# Interface substitutions in an antibody Fv designed against a DUF4926 domain-containing protein

## The starting design

The starting design was an antibody Fv modelled against the strands of a DUF4926 domain-containing protein from an Acidobacteriota bacterium. All structures and binding effects were computed predictions, presumably reasonable, but not measurements.

Target sequence: MEIPSKVSIFNKTLEMKGKPGMLIAVNDTGGYYEVVMEVQQRNHTVLFPIGETVVIFNEAVPTIAADFEVER

Starting design: VH: QVQLVQSGAEVKKPGASVKVSCKASGYTFTYYLIHWVRQAPGQGLEWMGTIIPYFGAANYAQKFQGRVSMTRDTSTSTVYMELSSLRYEDTAVYYCARGEPILGLALNENGPLGIDYWGQGTLVTVSS VL: QSVLTQPASVSGSPGQSITISCTGTSSDVGSYDYVSWYQQHPGKAPKLMIYEDDLRPSGVSSRFSGSKSGNTASLTISGLQAEDEADYYCFSSLRSLRYVFGGGTKLTVL

The two are predicted to dock like this:
């Protein structure tokens, strides 16, 4: 799993049907994905349960662009 | 109306533990972070950690790692902060505070995305 | 680890504008690391004045404004009034749902 990556989020309970975002972290112990999504023209971190969320990878963010990289 | 109501003041001896409760009401408890913040007399605000009630997961400031535990009970909409091995310098007012919404469409339901509601504070005094 | 540096104190006269700075390292500042500002009067819980760098909650006077440039956030108070005398804290989100307060700034109105 490459991070960060542009993703589409599917989650039936939260009614996400391919909502775009940027996956920035996976917290296996906590059981969630950290996804940056745009809300009202501003970016926010949103958490999604791993066992209930389908993540489709659209495009990996190049690691060469260091100024916006997230280190985990 | 959003409220965070904390348990009452406590006096503890060095080496003991304290557990402070914070009961939330007036919003969807599991959708928002809860921060624990303390303030020693005459000192600044100090972030201790954040609990994510939906998952029951918590993140702690490095200074408190190993001495602090944050838990929640979703059936009572209550979070708990337990601090062990108390020292005199742990004498402070301890606040719970509602952080940003973190789940799905909740991000825009209830106003600003900062710490918008604070508990009344719980004084913990560590003395012999 | 991460530190937000604020001046220990600032002062101004009624009607003037003042600015309180909050400086982090470059790794603590980015598109996703929002800063918020809190006002605290003695004996009271803090009050949110600015969130997401420059947004003002309902009920907060437009005399308060926020900005961020590079790794420095700023709180500006225009038309300074006696009741603005308080402690002010910046608070930053960090990566992986971690957070830090600045050391605080005492504002005195002379």
């Amino acid at each position: 799993m490459e991070i960060p990556s542009k993703v589409s989020i599917f989650n039936k309970t939260l009614e996400m049907k391919g909502k775009p975002g940027m996956l920035i972290a996976v917290n296996d112990t906590g059981g969630y994905y950290e996804v940056v999504m745009e809300v009202q023209q501003r970016n926010h971190t949103v958490l999604f349960p791993i066992g209930e969320t389908v993540v489709i990878f659209n495009e990996a963010v190049p690691t060469i662009a260091a100024d916006f990289e997230v280190e985990r | 109306q959003v409220q965070l109501v904390q348990s009452g003041a406590e006096v503890k001896k060095p080496g003991a533990s304290v557990k402070v409760s914070c009961k939330a009401s007036g919003y969807t408890f599991t959708y928002y972070l809860i921060h624990w913040v303390r303030q020693a007399p005459g000192q600044g605000l100090e972030w201790m950690g954040t609990i994510i009630p939906y998952f029951g997961a918590a993140n702690y400031a490095q200074k408190f790692q190993g001495r602090v535990s944050m838990t929640r009970d979703t059936s009572t909409s209550t979070v708990y902060m337990e601090l062990s091995s108390l020292r005199y310098e742990d004498t402070a007012v301890y606040y719970c505070a509602r952080g940003e919404p973190i789940l799905g469409l909740a991000l825009n339901e209830n106003g600003p995305l900062g710490i918008d509601y604070w508990g009344q504070g719980t004084l913990v005094t560590v003395s012999s | 680890q991460s530190v937000l540096t604020q001046p220990a104190s600032v002062s101004g006269s009624p009607g003037q504008s003042i600015t309180i700075s909050c400086t982090g390292t470059s790794s603590d500042v980015g598109s996703y690391d929002y800063v918020s500002w809190y006002q605290q009067h003695p004996g009271k819980a803090p009050k949110l004045m600015i969130y997401e760098d420059d947004l003002r909650p309902s009920g907060v006077s437009s005399r308060f404004s926020g900005s961020k440039s590079g790794n420095t956030a700023s709180l500006t108070i225009s038309g300074l009034q006696a009741e603005d005398e308080a402690d002010y804290y910046c608070f930053s989100s960090l990566r992986s749902l971690r957070y830090v307060f600045g050391g605080g700034t005492k504002l005195t109105v002379l």

Heavy- and light-chain residues carry the prefixes H: and L:, and unprefixed residues belong to the target. Numbering is sequential along each chain.

The heavy chain gathered around target L47. H:I52, H:F55, H:I102 and H:L103 all lay against it, as did L:L97, and H:I102 also hydrogen-bonded to it, backbone to backbone. The light chain supplied more polar contacts: L:E52 and L:D54 formed salt bridges with R42, and L:Y34 bonded to the backbone of N43. Each mutant was built from, and compared with, the best design up to that point, termed the parent sequence.

## CDR-H2, CDR-H3 and CDR-L3 around the L47 strand

The H:Y54I/H:I102W mutant was flagged for lower predicted affinity. H:Y54 had grazed P49 and E52, whereas isoleucine found no lasting partner. Tryptophan at H:102 kept both the packing and the backbone bond to L47, but its bulk added no new partner. The Fv shifted on the target and H:L103 reached L14. Neither substitution could be blamed separately, and neither was kept.

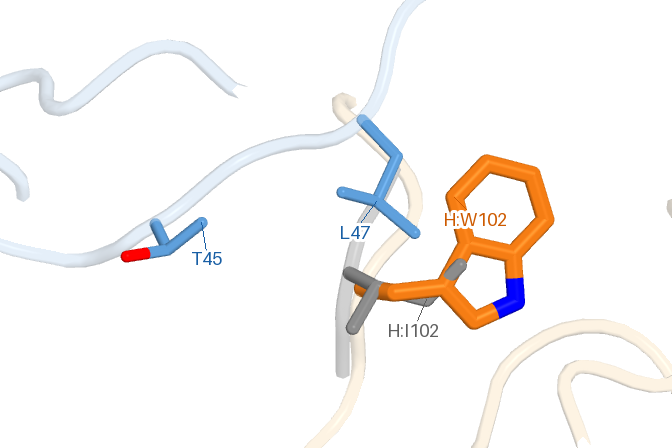
H:I102W is shown beside T45 and L47, with the old side chain in gray, the new one in orange and target residues in blue. The close-ups each come from a single predicted structure, whose polar contacts are dashed; some don't hold up in repeat predictions, and the text doesn't count them.

After H:I52R/L:L97Y, the binder was predicted to roughly match the parent sequence in affinity. Tyrosine at L:97 stayed against L47 and added packing and a hydrogen bond to E34, while H:Y54 engaged P49 and E52. However, arginine at H:52 gave up the isoleucine's contact with Y32, and H:I102 lost its packing against L47. Gains and losses may have cancelled, and the parent sequence was retained.

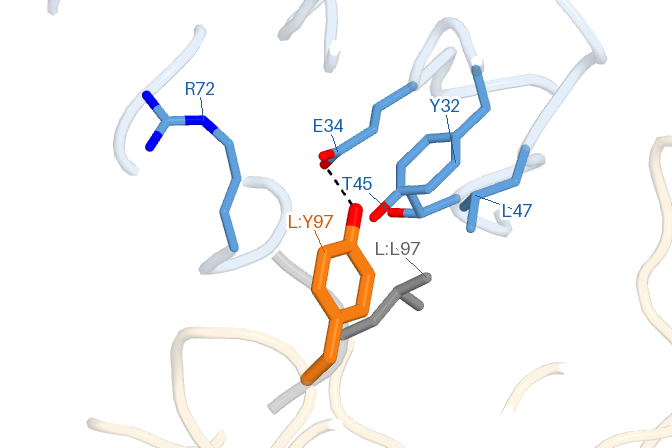
L:L97Y is shown with target Y32, E34, T45 and L47.

The predicted binding call for H:G104P/H:L113T was a gain. H:G104, lacking a side chain, had only skimmed M16 and V46, whereas the proline ring settled against M16, V46 and F48. Threonine at H:113 largely relinquished the leucine's contact with H44. Elsewhere, H:L103 met L14 and H:N110 hydrogen-bonded to Q40. Covering the hydrophobic patch was a plausible explanation, although the substitutions were not separated. Both entered the parent sequence.

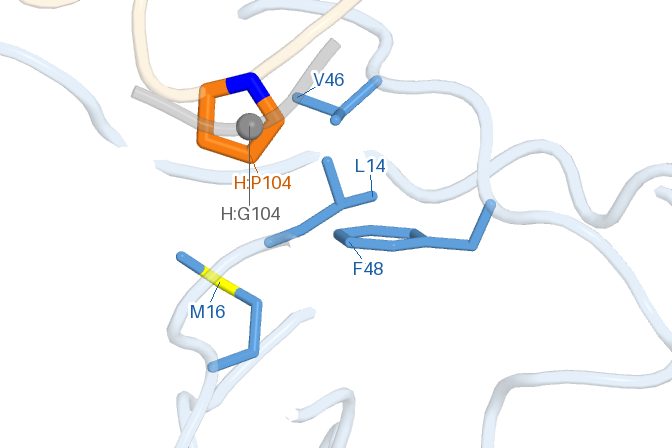
H:G104P is shown with target L14, M16, V46 and F48.

## The H:F55 site and the light-chain loops

Target binding was modelled for L:Y32V, and the result was parity with the parent sequence. L:Y32 had contacted V36 and N43 in the starting design but had no stable partner in this parent. The smaller valine rested against V36, N43 and H44. These contacts did not explain the flat result, and valine was not adopted.

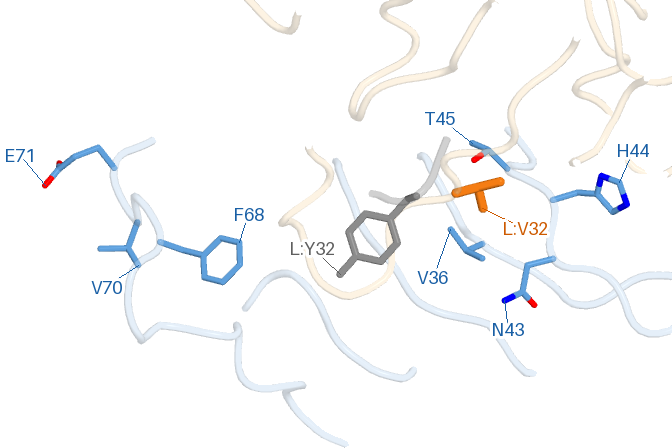
L:Y32V is shown with target residues including V36, N43 and H44.

H:F55W registered a drop in predicted affinity. Phenylalanine had fitted among G31, Y32, L47, F48 and P49. Tryptophan kept most of these and hydrogen-bonded to the G30 backbone, but lost G31. H:I102 also lost both its packing and its backbone bond to L47. The larger ring apparently disturbed that anchor, at a cost that new hydrogen bonds elsewhere, to E34 and E52, did not repay. The substitution was dropped.

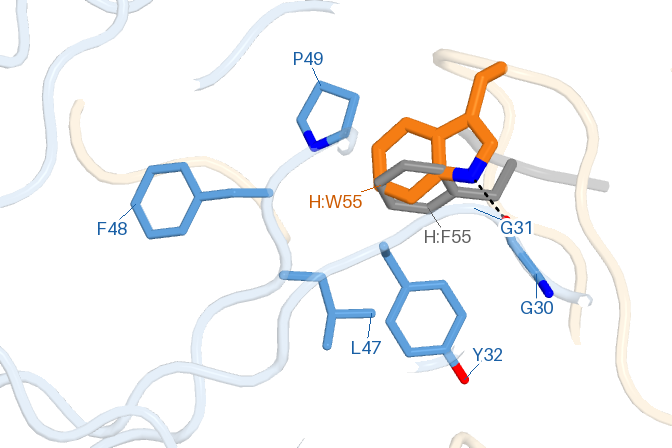
H:F55W is shown with target G30, G31, Y32, L47, F48 and P49.

With H:F55I/L:D33R, the binder was expected to lose affinity relative to the parent sequence. Isoleucine held only Y32 and P49, and H:P104 parted from F48. Arginine at L:33 reached E71, where aspartate had made no consistent contact. A short, branched side chain probably could not cover the surface spanned by a flat ring. Neither substitution was carried forward.

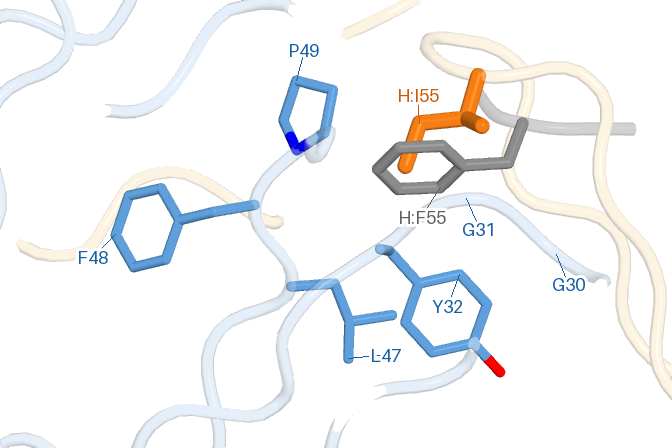
H:F55I is shown with target residues including Y32, L47 and P49.

For H:F55Y/L:E52I, the computed call was a large loss of binding. Tyrosine bonded to the L47 backbone but no longer contacted G31 or F48. Isoleucine at L:52 still touched R42, without the glutamate's salt bridge or the backbone hydrogen bond, and the bond from H:N110 to Q40 also disappeared. Removing a charge partner of R42 and placing a hydroxyl in a largely nonpolar site could both have contributed. The pair was discarded.

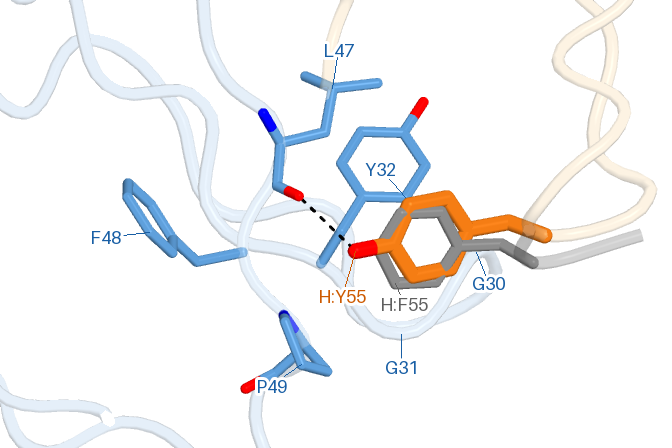
H:F55Y is shown with target residues including G31, Y32, L47 and F48.

When binding was computed for L:S31E/L:D33R, the mutant came out level with the parent sequence. Neither original residue had engaged the target persistently. The new glutamate merely brushed E71, and the arginine found no lasting contact. Charge at these peripheral positions seemed to matter little, which also pointed to H:F55I as the likelier cause of the loss in H:F55I/L:D33R. The parent sequence stood.

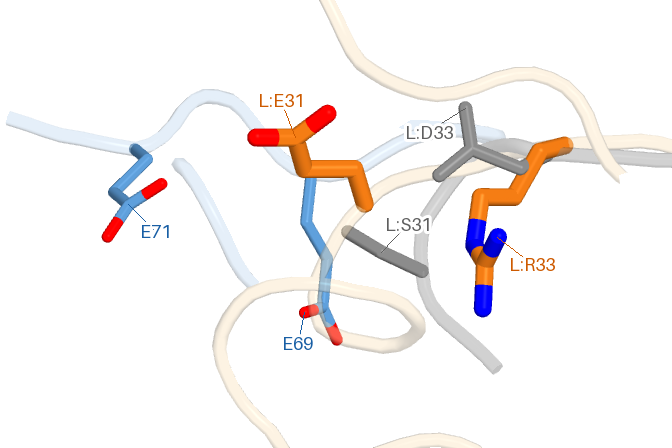
L:S31E/L:D33R is shown with target E69 and E71, with the old binder superposed on the new pose.

H:F55L/H:I102L was marked down in predicted affinity. Like isoleucine, leucine at H:55 retained only Y32 and P49. Leucine at H:102 still lay against L47, but the backbone hydrogen bond was gone. Either deficit could have outweighed the bonds gained elsewhere to E34 and E52, and both substitutions were set aside.

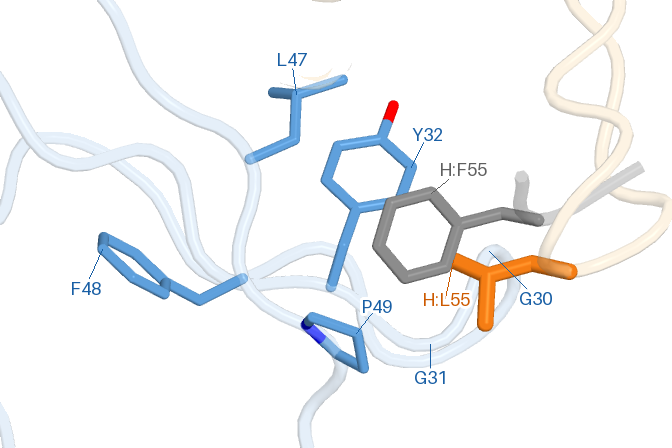
H:F55L is shown with target G30, G31, Y32, L47, F48 and P49.

After L:Y32D, modelled affinity was on a par with the parent sequence. Neither tyrosine nor aspartate held a stable contact with the target. Together with the valine mutant, this suggested a position tolerant of different sizes and charges. Tyrosine remained.

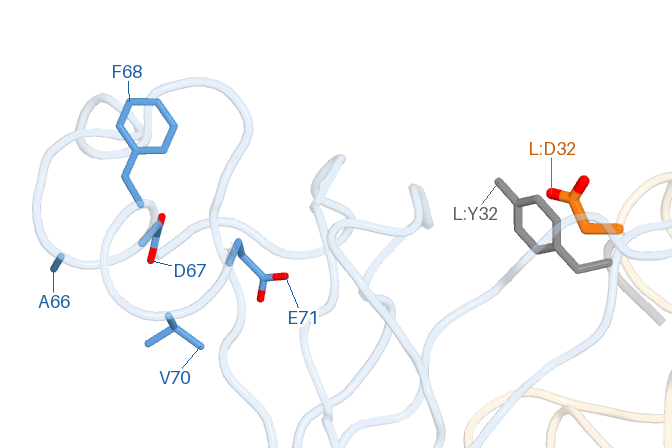
L:Y32D is shown with target A66, D67, F68, V70 and E71.

The computed binding call for H:F55M/L:S96H was essentially no change. Methionine preserved all of phenylalanine's partners except G31, perhaps because its flexible, unbranched chain could follow the surface. Histidine hydrogen-bonded to E34, which serine had only grazed. Whether this offset a cost at H:55 was unresolved, and the pair was not adopted.

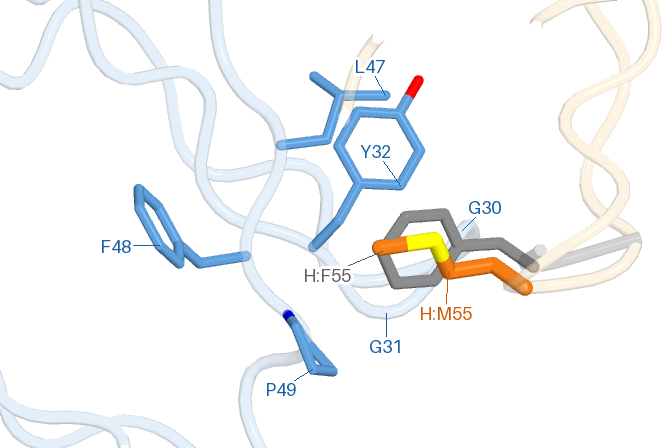
H:F55M is shown with target residues including Y32, L47, F48 and P49.

Binding was modelled for L:D33K/L:Y34R, and the result was a loss. Position L:33 stayed out of regular contact, while arginine at L:34 forfeited the tyrosine's bond to the N43 backbone and only skimmed N43, H44 and T45. That missing bond was the likelier cause. Neither substitution was retained.

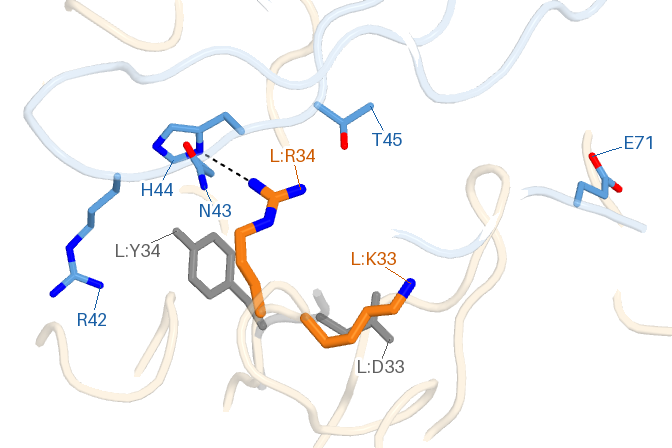
L:D33K/L:Y34R is shown with target R42, N43, H44, T45 and E71.

For L:D33S/L:L55V, predicted affinity was flat. Serine, like aspartate, had no lasting partner, and the shorter valine largely withdrew from R42, against which leucine had rested. L:Y34 and L:S93 gained contacts with R72, and L:R95 formed a salt bridge with D67, possibly compensating. The parent sequence was unchanged.

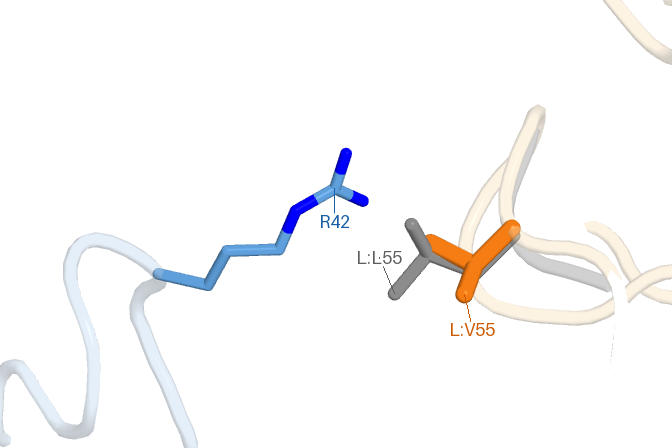
L:L55V is shown with target R42.

## CDR-H3 and its neighbouring loops

With H:L105P/L:S96H, the binder was predicted to gain affinity over the parent sequence. H:L105 had only brushed E15, whereas proline settled on L14, as did H:P104. H:L107 moved from V39 to V46. Histidine again bonded to E34 and here also packed against it. Better coverage of L14 and a polar partner for E34 may both have helped, but neither substitution was tested alone. Both were carried forward.

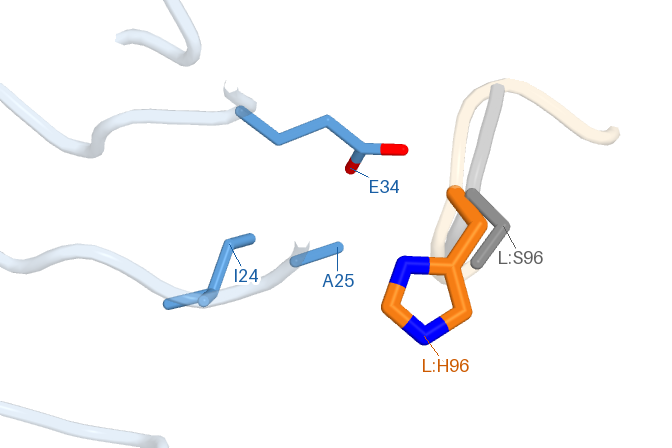
L:S96H is shown with target I24, A25 and E34.

The predicted binding call for H:N59I/H:I102T was little change. Both residues at H:59 only grazed Y32. Threonine, β-branched like isoleucine, preserved the packing and backbone bond to L47, which probably explained its tolerance at H:102. H:N108 added a backbone bond to Q40 without evident benefit, and the parent sequence was kept.

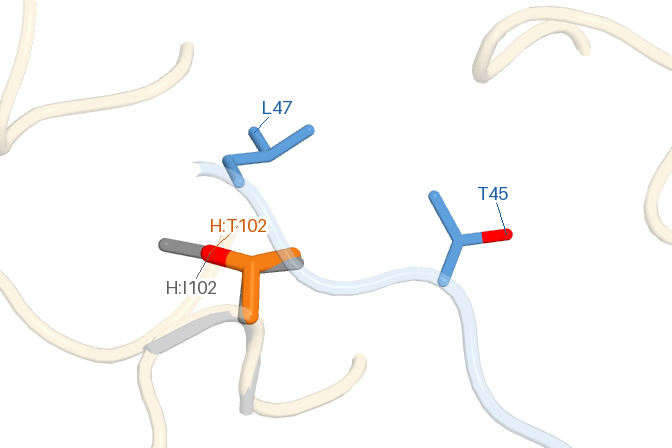
H:I102T is shown with target T45 and L47.

Computed binding for H:F55L/L:S31F fell below that of the parent sequence. Leucine again held only Y32 and P49, while phenylalanine, replacing an unengaged serine, scarcely reached M22. The Fv shifted, H:P104 lost L14 and F48, and H:P105 lost L14. Underfilling the H:55 site may have unsettled CDR-H3. The pair was rejected.

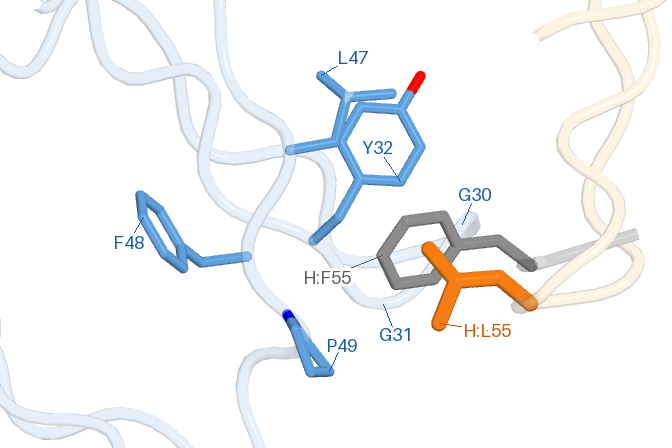
H:F55L is shown with target residues including G31, Y32, L47 and P49.

H:P104W was flagged for higher predicted affinity. Proline had contacted L14, M16, V46 and F48. Tryptophan gave up L14 and V46, kept M16 and F48, extended to E15, K19 and V39, and hydrogen-bonded to the E15 backbone. H:Y54 also gained L14, H:I102 gained T45 and H:P105 gained E15. The site evidently had room for a broad ring, consistent with increasing coverage from glycine through proline to tryptophan. The substitution was kept.

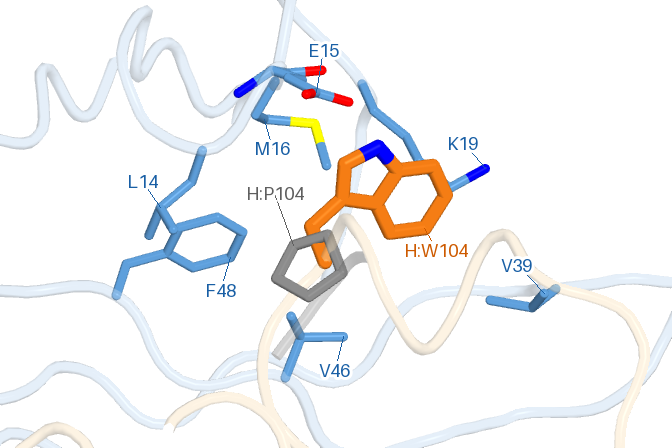
H:P104W is shown with target L14, E15, M16, K19, V39, V46 and F48.

## The complete interface

The best design combined H:G104W/H:L105P/H:L113T/L:S96H. It was predicted to bind far better than the starting design, through a confidently modelled interface.

Final design: VH: QVQLVQSGAEVKKPGASVKVSCKASGYTFTYYLIHWVRQAPGQGLEWMGTIIPYFGAANYAQKFQGRVSMTRDTSTSTVYMELSSLRYEDTAVYYCARGEPILWPALNENGPTGIDYWGQGTLVTVSS VL: QSVLTQPASVSGSPGQSITISCTGTSSDVGSYDYVSWYQQHPGKAPKLMIYEDDLRPSGVSSRFSGSKSGNTASLTISGLQAEDEADYYCFSSLRHLRYVFGGGTKLTVL

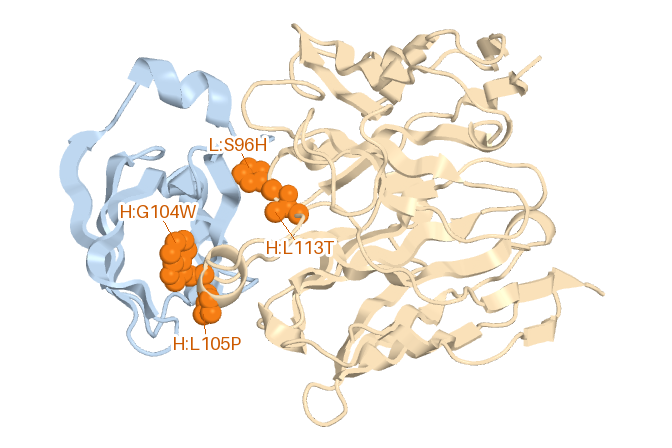
The final complex is shown with the target in pale blue, the binder in pale orange and side chains that differ from the start as orange spheres.

The predictions favored a large aromatic side chain at H:104, covering M16, V39 and F48, and phenylalanine at H:55, spanning Y32 and L47 to P49. At H:102 they accepted isoleucine or threonine, with the backbone bond to L47 intact. Proline at H:105 against L14 and histidine at L:96 against E34 were favored as a pair. On the polar side, they supported keeping acidic residues beside R42, notably L:E52, and L:Y34 bonded to N43.

Mutants with a larger, hydroxylated or branched aliphatic residue at H:55 were all disfavored, although only tryptophan was tested alone, and only the methionine mutant held level. The predictions also argued against losing the L:E52 salt bridge or the L:Y34 hydrogen bond, and offered little reason to vary L:31 to L:33.